# A Nanobody Against a Carboxymuconolactone Decarboxylase-like Domain-containing Protein

The target was a carboxymuconolactone decarboxylase-like domain-containing protein from Pseudomonadota.

Target sequence: MDTRDLHDKGLKLRREIFGREAVEQRMNAFGAFGEPLQNMINTYAYGDVWSRSTLPLKTKSLAAIAMTAAIGRAAELRVHVNGALTNGCTAEEIREVLLLVALYCGIPAANEGHRIAHDVLRERGAA

Starting nanobody, numbered sequentially along the chain: QVQLQESGGGLVQPGGSLRLSCAASGFDFDLYIMSWVRQAPGEGREWVSYITSDKGKTYYARSVKGRFTIARDNVKNTLYLLMDSLKSDDTAVYYCARAILGINGKLKYNHWGQGTQVTVSS

Computed backbone of the complex, before any changes:
């Protein structure tokens, strides 16, 4: 499978997880300057890693929440909490992951993680 | 352990009223959309009503609008359906369900109660 096929496969999956509008907004956020990075994201993050079947999408989402919370990537944490809900994670499962973040990575990271996750959960429940 | 327990069903005459309750436990009730879905004998499940988490915006199927009222009590973790002007067509098992908004704008249900029978007959 060439890199163009991997790109198109990845973009399709990315849209399934996050929605066409949200993906379009992120892909266009920095215009032509950002295009090579967005191509790498579609091709390798979603076309390869997220498309592999050994871990279910749900499990990858929980792992992504833990890692982005631990390293303080608030914008990406918000993205992955949204993706986790689409991929079938519950608020309770997300909370359990953030408790592991508190234990292994520190309470300040977990506090920020709880705030971001709570905001996303309220948005997805407010309609 | 997530639990949804419906109650308040029963036999009622046409034109009568019933109040259904759904007691929720094992999760943060006020983070979820709560919904009533019914299933008549030999039919698929039919969405009846839902209420959003915080602001409590309500939505109704056309077949019940003006007759049914959905409400939630986030202190008691209880969902309600007040059913007025009941018709034989309302005979069904009524299920309580929790949901979130899906990315396509439709509800994504992730837990269901056992249901309560409502029978409207003369």
């Amino acid at each position: 499978m060439d890199t163009r096929d991997l790109h198109d496969k990845g973009l399709k999956l990315r849209r399934e997880i996050f929605g066409r509008e949200a993906v379009e907004q992120r892909m266009n956020a920095f215009g032509a300057f950002g295009e090579p990075l967005q191509n790498m994201i579609n091709t390798y993050a979603y076309g390869d890693v997220w498309s592999r079947s050994t871990l279910p999408l749900k499990t990858k989402s929980l792992a992504a929440i833990a890692m982005t919370a631990a390293i303080g990537r608030a914008a990406e944490l918000r993205v992955h909490v949204n993706g986790a809900l689409t991929n079938g994670c519950t608020a309770e499962e997300i909370r359990e992951v953030l408790l592991l973040v508190a234990l292994y990575c520190g309470i300040p990271a977990a506090n920020e993680g709880h705030r971001i996750a709570h905001d996303v959960l309220r948005e997805r429940g407010a309609a | 352990q997530v639990q949804l327990q419906e109650s308040g069903g029963g036999l009622v005459q046409p034109g009568g009223s019933l109040r259904l309750s759904c007691a929720a436990s094992g999760f943060d009730f006020d983070l979820y959309i709560m919904s009533w879905v019914r299933q008549a004998p030999g039919e698929g499940r039919e969405w009846v009503s839902y209420i959003t988490s915080d602001k409590g915006k309500t939505y109704y199927a056309r077949s019940v609008k003006g007759r049914f009222t959905i409400a939630r009590d986030n202190v008691k973790n209880t969902l309600y359906l007040l059913m007025d002007s009941l018709k034989s067509d309302d005979t069904a098992v009524y299920y309580c369900a929790r949901a979130i908004l899906g990315i396509n704008g439709k509800l994504k249900y992730n837990h269901w109660g056992q249901g309560t029978q409502v029978t409207v007959s003369s």

Every structure and outcome below reflects a computed view of the interface rather than a laboratory measurement.

## p.Asp54Phe/p.Ile103Ala/p.Lys108Arg

With p.Asp54Phe/p.Ile103Ala/p.Lys108Arg in place, predicted binding was weaker than for the starting nanobody, which remained the working design. In the binder's CDR3 loop, Ile103 had rested against target Phe18, whereas binder Asp54 and Lys108 only grazed the target. Alanine may have been too short to keep that hydrophobic contact, but the candidate could not be placed reliably.

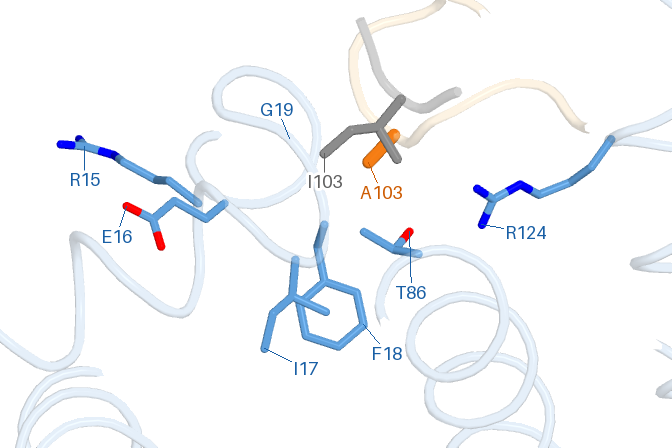
The p.Ile103Ala edit, with the old side chain gray, the new one orange and target residues, including Ile17 and Phe18, blue. The close-ups each come from a single predicted structure, whose polar contacts are dashed; a bond that most other predictions lack is treated as absent in the text.

## p.Gly26Phe/p.Ile33Asp/p.Gly102Val

The edits p.Gly26Phe/p.Ile33Asp/p.Gly102Val rendered the nanobody a far less potent binder in prediction. Its CDR1 residue Ile33 had covered target Gly125, and both replaced glycines had lain at the interface's fringe. A carboxylate is costly to bury without a partner, and replacing glycines can strain loops, but no dependable pose emerged to distinguish these explanations.

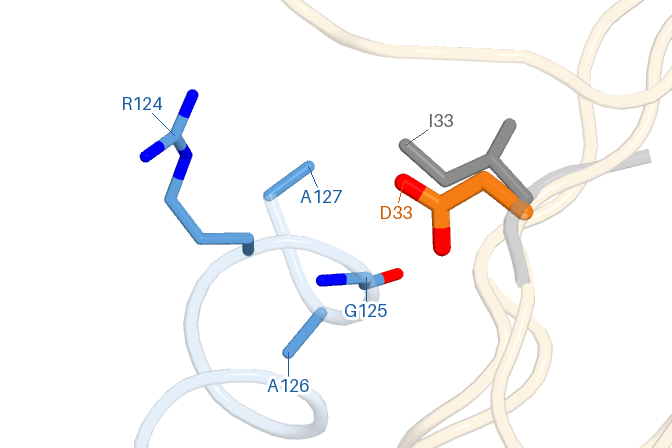
The p.Ile33Asp edit, overlaid on the working design's pose, near target Gly125 and Ala126.

## p.Tyr32Arg/p.Arg98His

The p.Tyr32Arg/p.Arg98His candidate was predicted to associate far less readily than the working design. Binder Tyr32 had packed against target Ala91 and hydrogen-bonded to its backbone and to target Glu92, which also formed a salt bridge with binder Arg98. Histidine, shorter and mostly neutral, probably could not sustain that bridge, although the new geometry was uncertain.

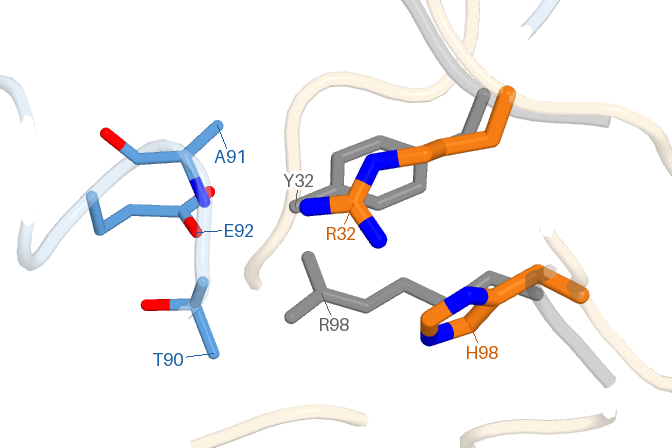
The p.Tyr32Arg/p.Arg98His edits beside target Thr90, Ala91 and Glu92.

## p.Phe27Asp/p.Ile103Trp

For p.Phe27Asp/p.Ile103Trp, the prediction was poorer binding. Binder Phe27 had lain just within reach of target Glu92, so aspartate may have introduced repulsion. Tryptophan may also have been too bulky where isoleucine had met target Phe18. Without a trustworthy pose, neither idea could be checked.

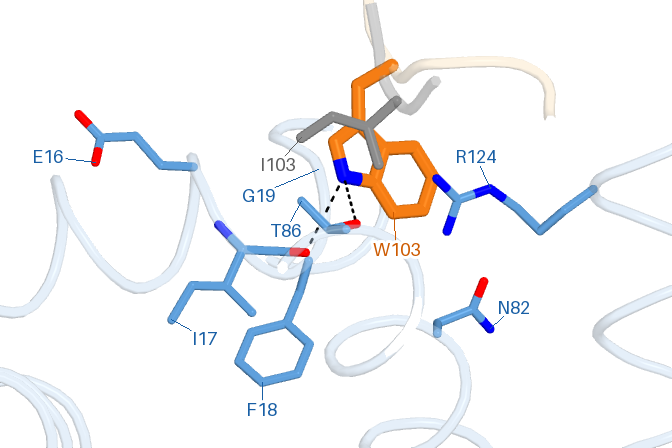
The p.Ile103Trp edit near target Phe18, Asn82 and Thr86.

## p.Leu31Thr/p.Tyr32Leu

Modeling suggested that, with p.Leu31Thr/p.Tyr32Leu, the binder lost much of its affinity. Its Leu31 had leaned on target His118 and Leu121, and threonine offers less hydrophobic surface. Leucine at binder position 32 lacks tyrosine's hydrogen-bonding hydroxyl. Either change could have loosened CDR1, but the candidate's contacts were unresolved.

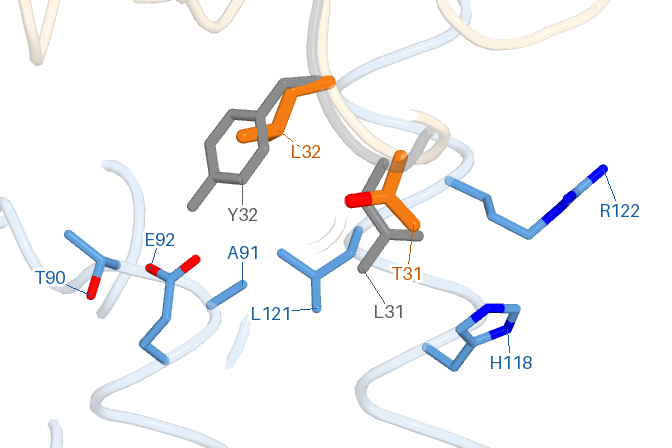
The p.Leu31Thr/p.Tyr32Leu edits, overlaid on the working design's pose, near target Glu92, His118 and Leu121.

## p.Ile100Met/p.Gly102Glu/p.Ile103Asn

With p.Ile100Met/p.Gly102Glu/p.Ile103Asn in place, computed binding was weaker than for the working design. Binder Ile100 had packed against target Leu85 and Arg124, and binder Ile103 against target Phe18. A more polar CDR3 plausibly suited these packing sites less well, though no reliable arrangement was found.

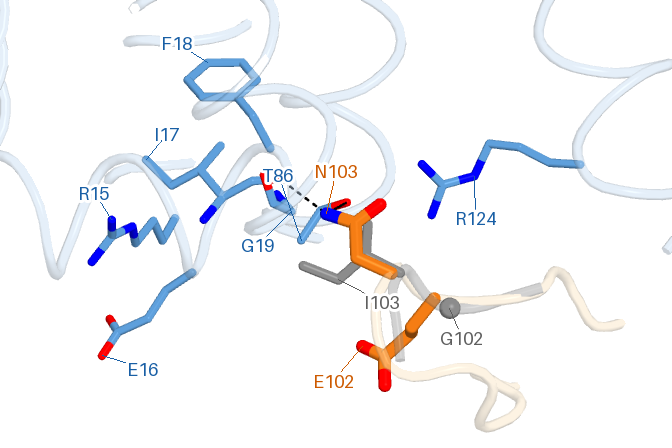
The p.Gly102Glu/p.Ile103Asn edits near target Phe18, Thr86 and Arg124.

## p.Ile103Phe

The single edit p.Ile103Phe lowered the binder's predicted potency. It kept a hydrophobic side chain at the position that had faced target Phe18, yet left the pose uncertain. Hydrophobicity alone therefore seemed insufficient, and the branched isoleucine may have fitted better than a larger, flat ring.

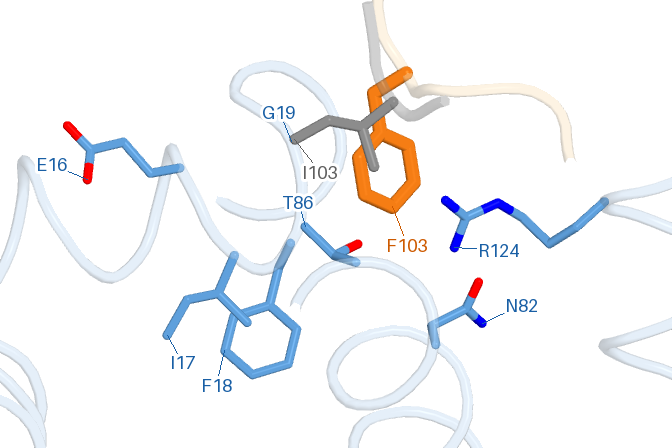
The p.Ile103Phe edit near target Ile17, Phe18 and Thr86.

## p.Phe27Arg/p.Ile33Tyr/p.Ile103Tyr

The p.Phe27Arg/p.Ile33Tyr/p.Ile103Tyr candidate was predicted to associate less readily than the working design. Arginine could in principle have complemented target Glu92, but bulky tyrosines replaced the isoleucines that had met target Gly125 and Phe18. Crowding was a possible cause, unconfirmed for lack of a credible pose.

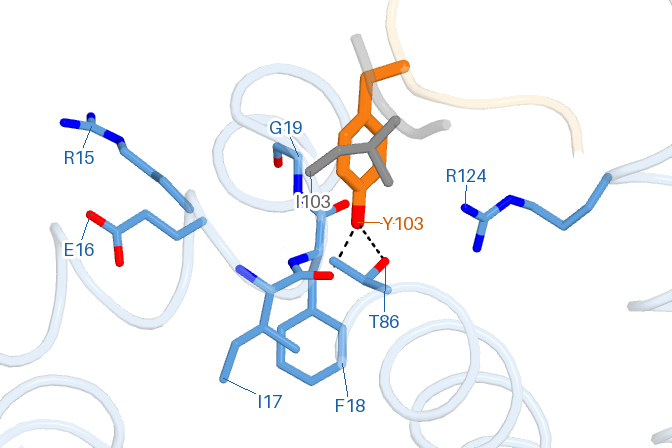
The p.Ile103Tyr edit near target Glu16, Ile17 and Phe18.

## p.Ile33Val/p.Ile100Leu/p.Leu101Lys

For p.Ile33Val/p.Ile100Leu/p.Leu101Lys, the prediction was far better binding, and this candidate became the working design. Binder Val33 still covered target Gly125, while binder Leu100 kept contact with target Arg124 but not Leu85. Binder Lys101 preserved both main-chain hydrogen bonds to target Arg124 and packed against that residue, whereas leucine had packed against target Ala127.

Elsewhere, binder Val2 reached target Glu92, binder Thr52 reached target Ala127, and binder Tyr32 lost its contacts. Lysine, which can pack with its stem while leaving its charge in water, may have suited this site, but no edit could be credited individually.

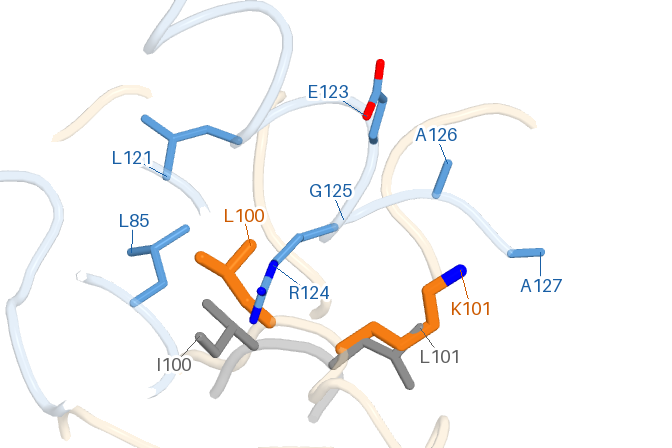
The p.Ile100Leu/p.Leu101Lys edits near target Leu85, Arg124 and Ala127.

## p.Lys101Arg/p.Leu107Pro

The edits p.Lys101Arg/p.Leu107Pro rendered the binder more potent in prediction, and both were carried forward. Its Arg101 kept lysine's contacts and added a hydrogen bond to the backbone of target Glu123, consistent with the reach and multiple donors of a guanidinium group. Binder Leu100 also came into contact with target Leu85. Binder position 107 had no lasting target contact before or after, although proline may have helped by stiffening CDR3.

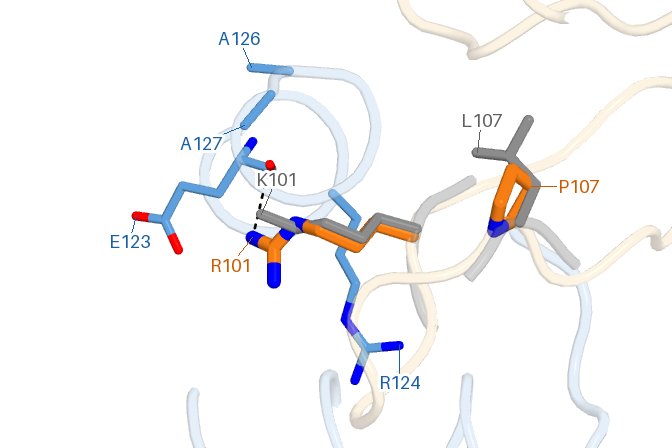
The p.Lys101Arg/p.Leu107Pro edits, shown with target Glu123 and Arg124.

## p.Ser53Gly/p.Leu100Met

Modeling suggested that, with p.Ser53Gly/p.Leu100Met, the binder lost a great deal of affinity. In its CDR2, Gly53 kept the backbone-to-backbone hydrogen bond with target Gly125 but lost serine's second hydrogen bond and packing. Binder Met100 met target Arg124 but not Leu85. Binder Asp54 and Ile103 left target Ala126 and Phe18, respectively. New contacts, including a salt bridge from binder Asp54 to target Arg122, apparently did not compensate.

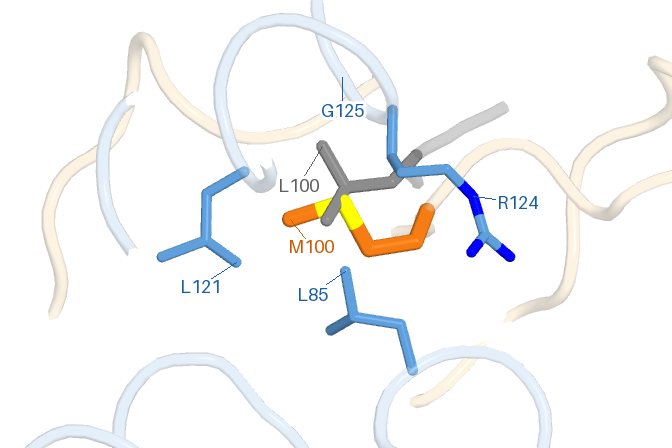
The p.Leu100Met edit near target Leu85, Leu121 and Arg124.

## p.Asn110Ser

With p.Asn110Ser in place, predicted binding was stronger, and the edit joined the working design. Both side chains merely brushed target Thr90, so direct contact did not explain the gain. The smaller serine may have let CDR3 settle differently: binder His111 now packed against target Thr90, while binder Lys108 lost a hydrogen bond to the backbone of target Thr86.

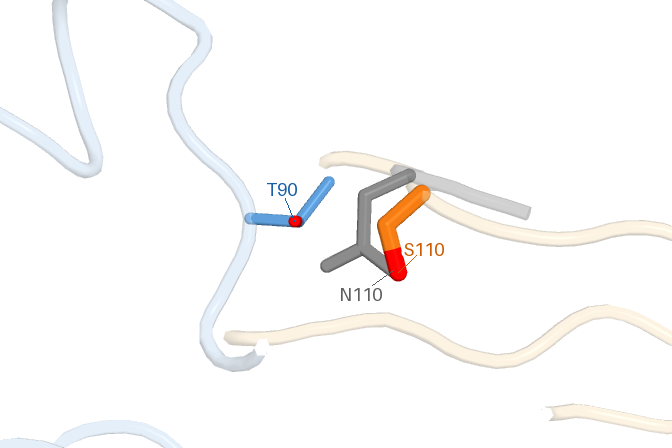
The p.Asn110Ser edit beside target Thr90.

## p.Leu100Phe

The edit p.Leu100Phe sharply reduced the binder's predicted potency. Phenylalanine touched target Leu85 and Arg124 as leucine had, and binder Ile103 even gained contacts with target Glu16 and Ile17. The contacts thus did not account for the loss. The rigid ring may have fitted poorly and displaced the loop.

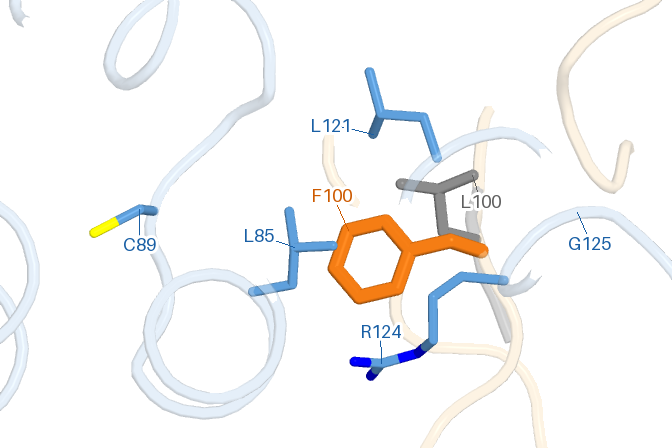
The p.Leu100Phe edit near target Leu85, Cys89 and Arg124.

## p.Ser53Gly/p.Ile103Ala/p.Ser110Thr

The p.Ser53Gly/p.Ile103Ala/p.Ser110Thr candidate was predicted to associate far less readily than the working design. Binder Gly53 again held target Gly125 through its backbone alone, binder Ala103 no longer reached target Phe18, and binder Thr110 made no persistent contact. Binder Lys108 recovered its hydrogen bond to target Thr86. The two truncations were plausible causes, since each had appeared in an earlier unfavorable candidate, but neither was tested alone.

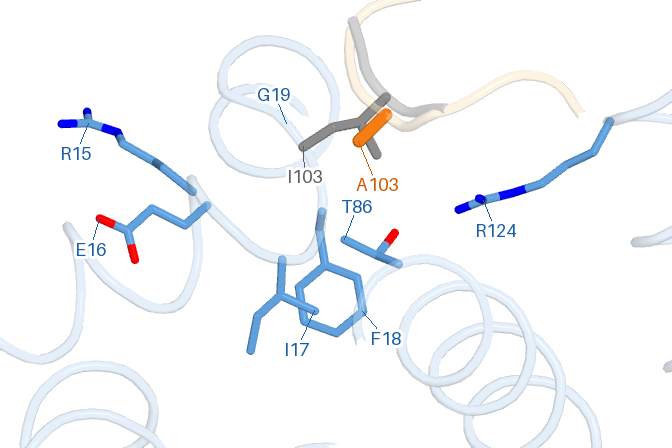
The p.Ile103Ala edit near target Ile17, Phe18, Thr86 and Arg124.

## p.Asp54His

For p.Asp54His, the prediction was far worse binding. Binder Asp54 had packed against target Ala126 and hydrogen-bonded to the backbone of target Ala127, whereas histidine found no stable partner. Binder Thr52 also left target Ala127, and binder Arg101 traded its bond to target Glu123 for packing against that alanine. A short hydrogen-bond acceptor seemed to help hold the end of the target chain in position.

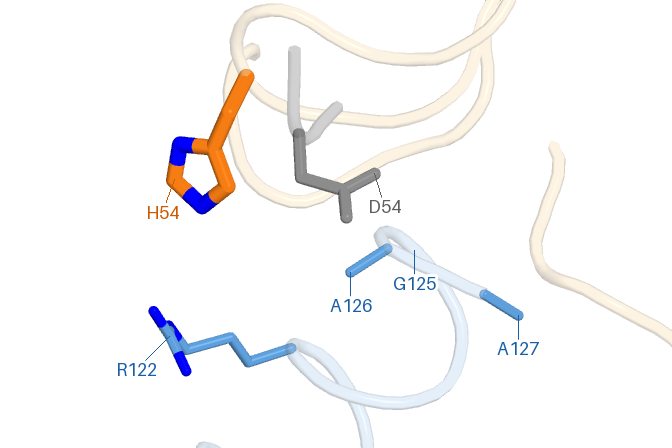
The p.Asp54His edit near target Arg122, Ala126 and Ala127.

## p.Asp54Pro/p.Arg98Lys/p.His111Glu

Modeling suggested that, with p.Asp54Pro/p.Arg98Lys/p.His111Glu, the binder's affinity fell steeply. Its Pro54 gave up target Ala126 and Ala127 and only skimmed target Arg122. Binder Lys98, though still positive, lost the salt bridge to target Glu92, and binder Glu111 lost the packing against target Thr90.

Binder Asp28 gained a salt bridge to target Arg95 and a backbone hydrogen bond to target Glu92, but approached the latter's like charge. Binder Val2, Leu31 and Ser53 each lost a contact, suggesting a wider shift that could not be assigned to one edit.

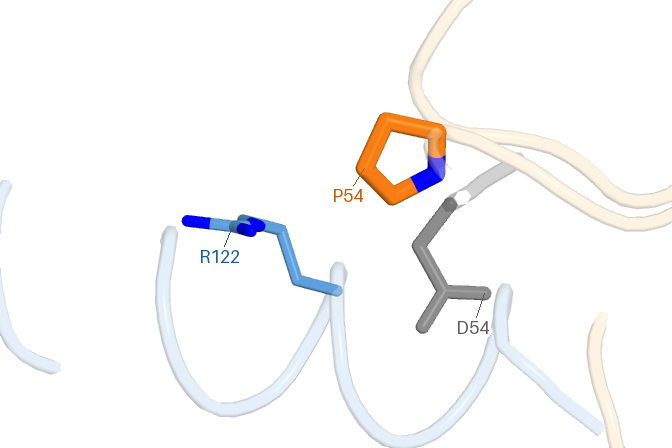
The p.Asp54Pro edit near target Arg122, with the earlier binder overlaid on the new pose.

## The final design and what the predictions favor

The best design carried p.Ile33Val/p.Ile100Leu/p.Leu101Arg/p.Leu107Pro/p.Asn110Ser and was predicted to bind far better than the starting nanobody, with a confidently modeled interface.

Final sequence: QVQLQESGGGLVQPGGSLRLSCAASGFDFDLYVMSWVRQAPGEGREWVSYITSDKGKTYYARSVKGRFTIARDNVKNTLYLLMDSLKSDDTAVYYCARALRGINGKPKYSHWGQGTQVTVSS

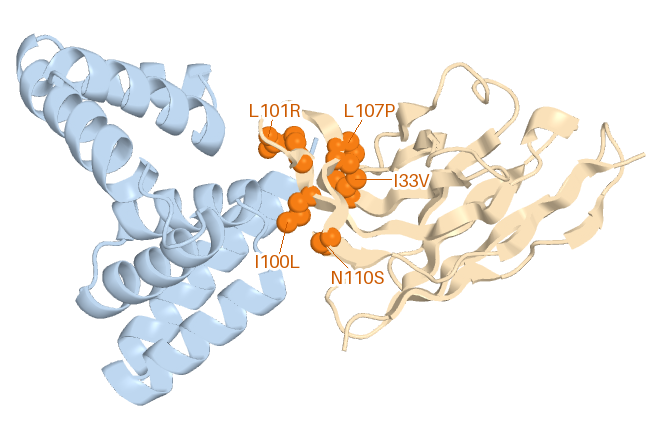
The final complex, with the target pale blue, the binder pale orange and side chains that differ from the start as orange spheres.

The predictions favored a binder that gripped the target's terminal stretch, Glu123 to Ala127, largely through hydrogen bonds to its backbone. On the binder, this called for a small hydroxyl side chain at 53, aspartate at 54 and a long donor, arginine, at 101.

Aliphatic binder residues supplied the surrounding packing: Leu31 against target His118 and Arg122, Val33 against target Gly125, Leu100 against target Leu85 and Arg124, and Ile103 against target Phe18. Binder Arg98 paired with target Glu92, and a small serine at binder position 110 accompanied the packing of neighboring His111 against target Thr90.

The clearest changes to avoid in the binder, each tested alone, were phenylalanine at 100 or 103 and histidine at 54. Glycine at 53, alanine at 103 and replacements of Arg98 were also disfavored, though tested only alongside other edits. Side chains of fitting shape appeared to matter more than extra bulk or additional contacts.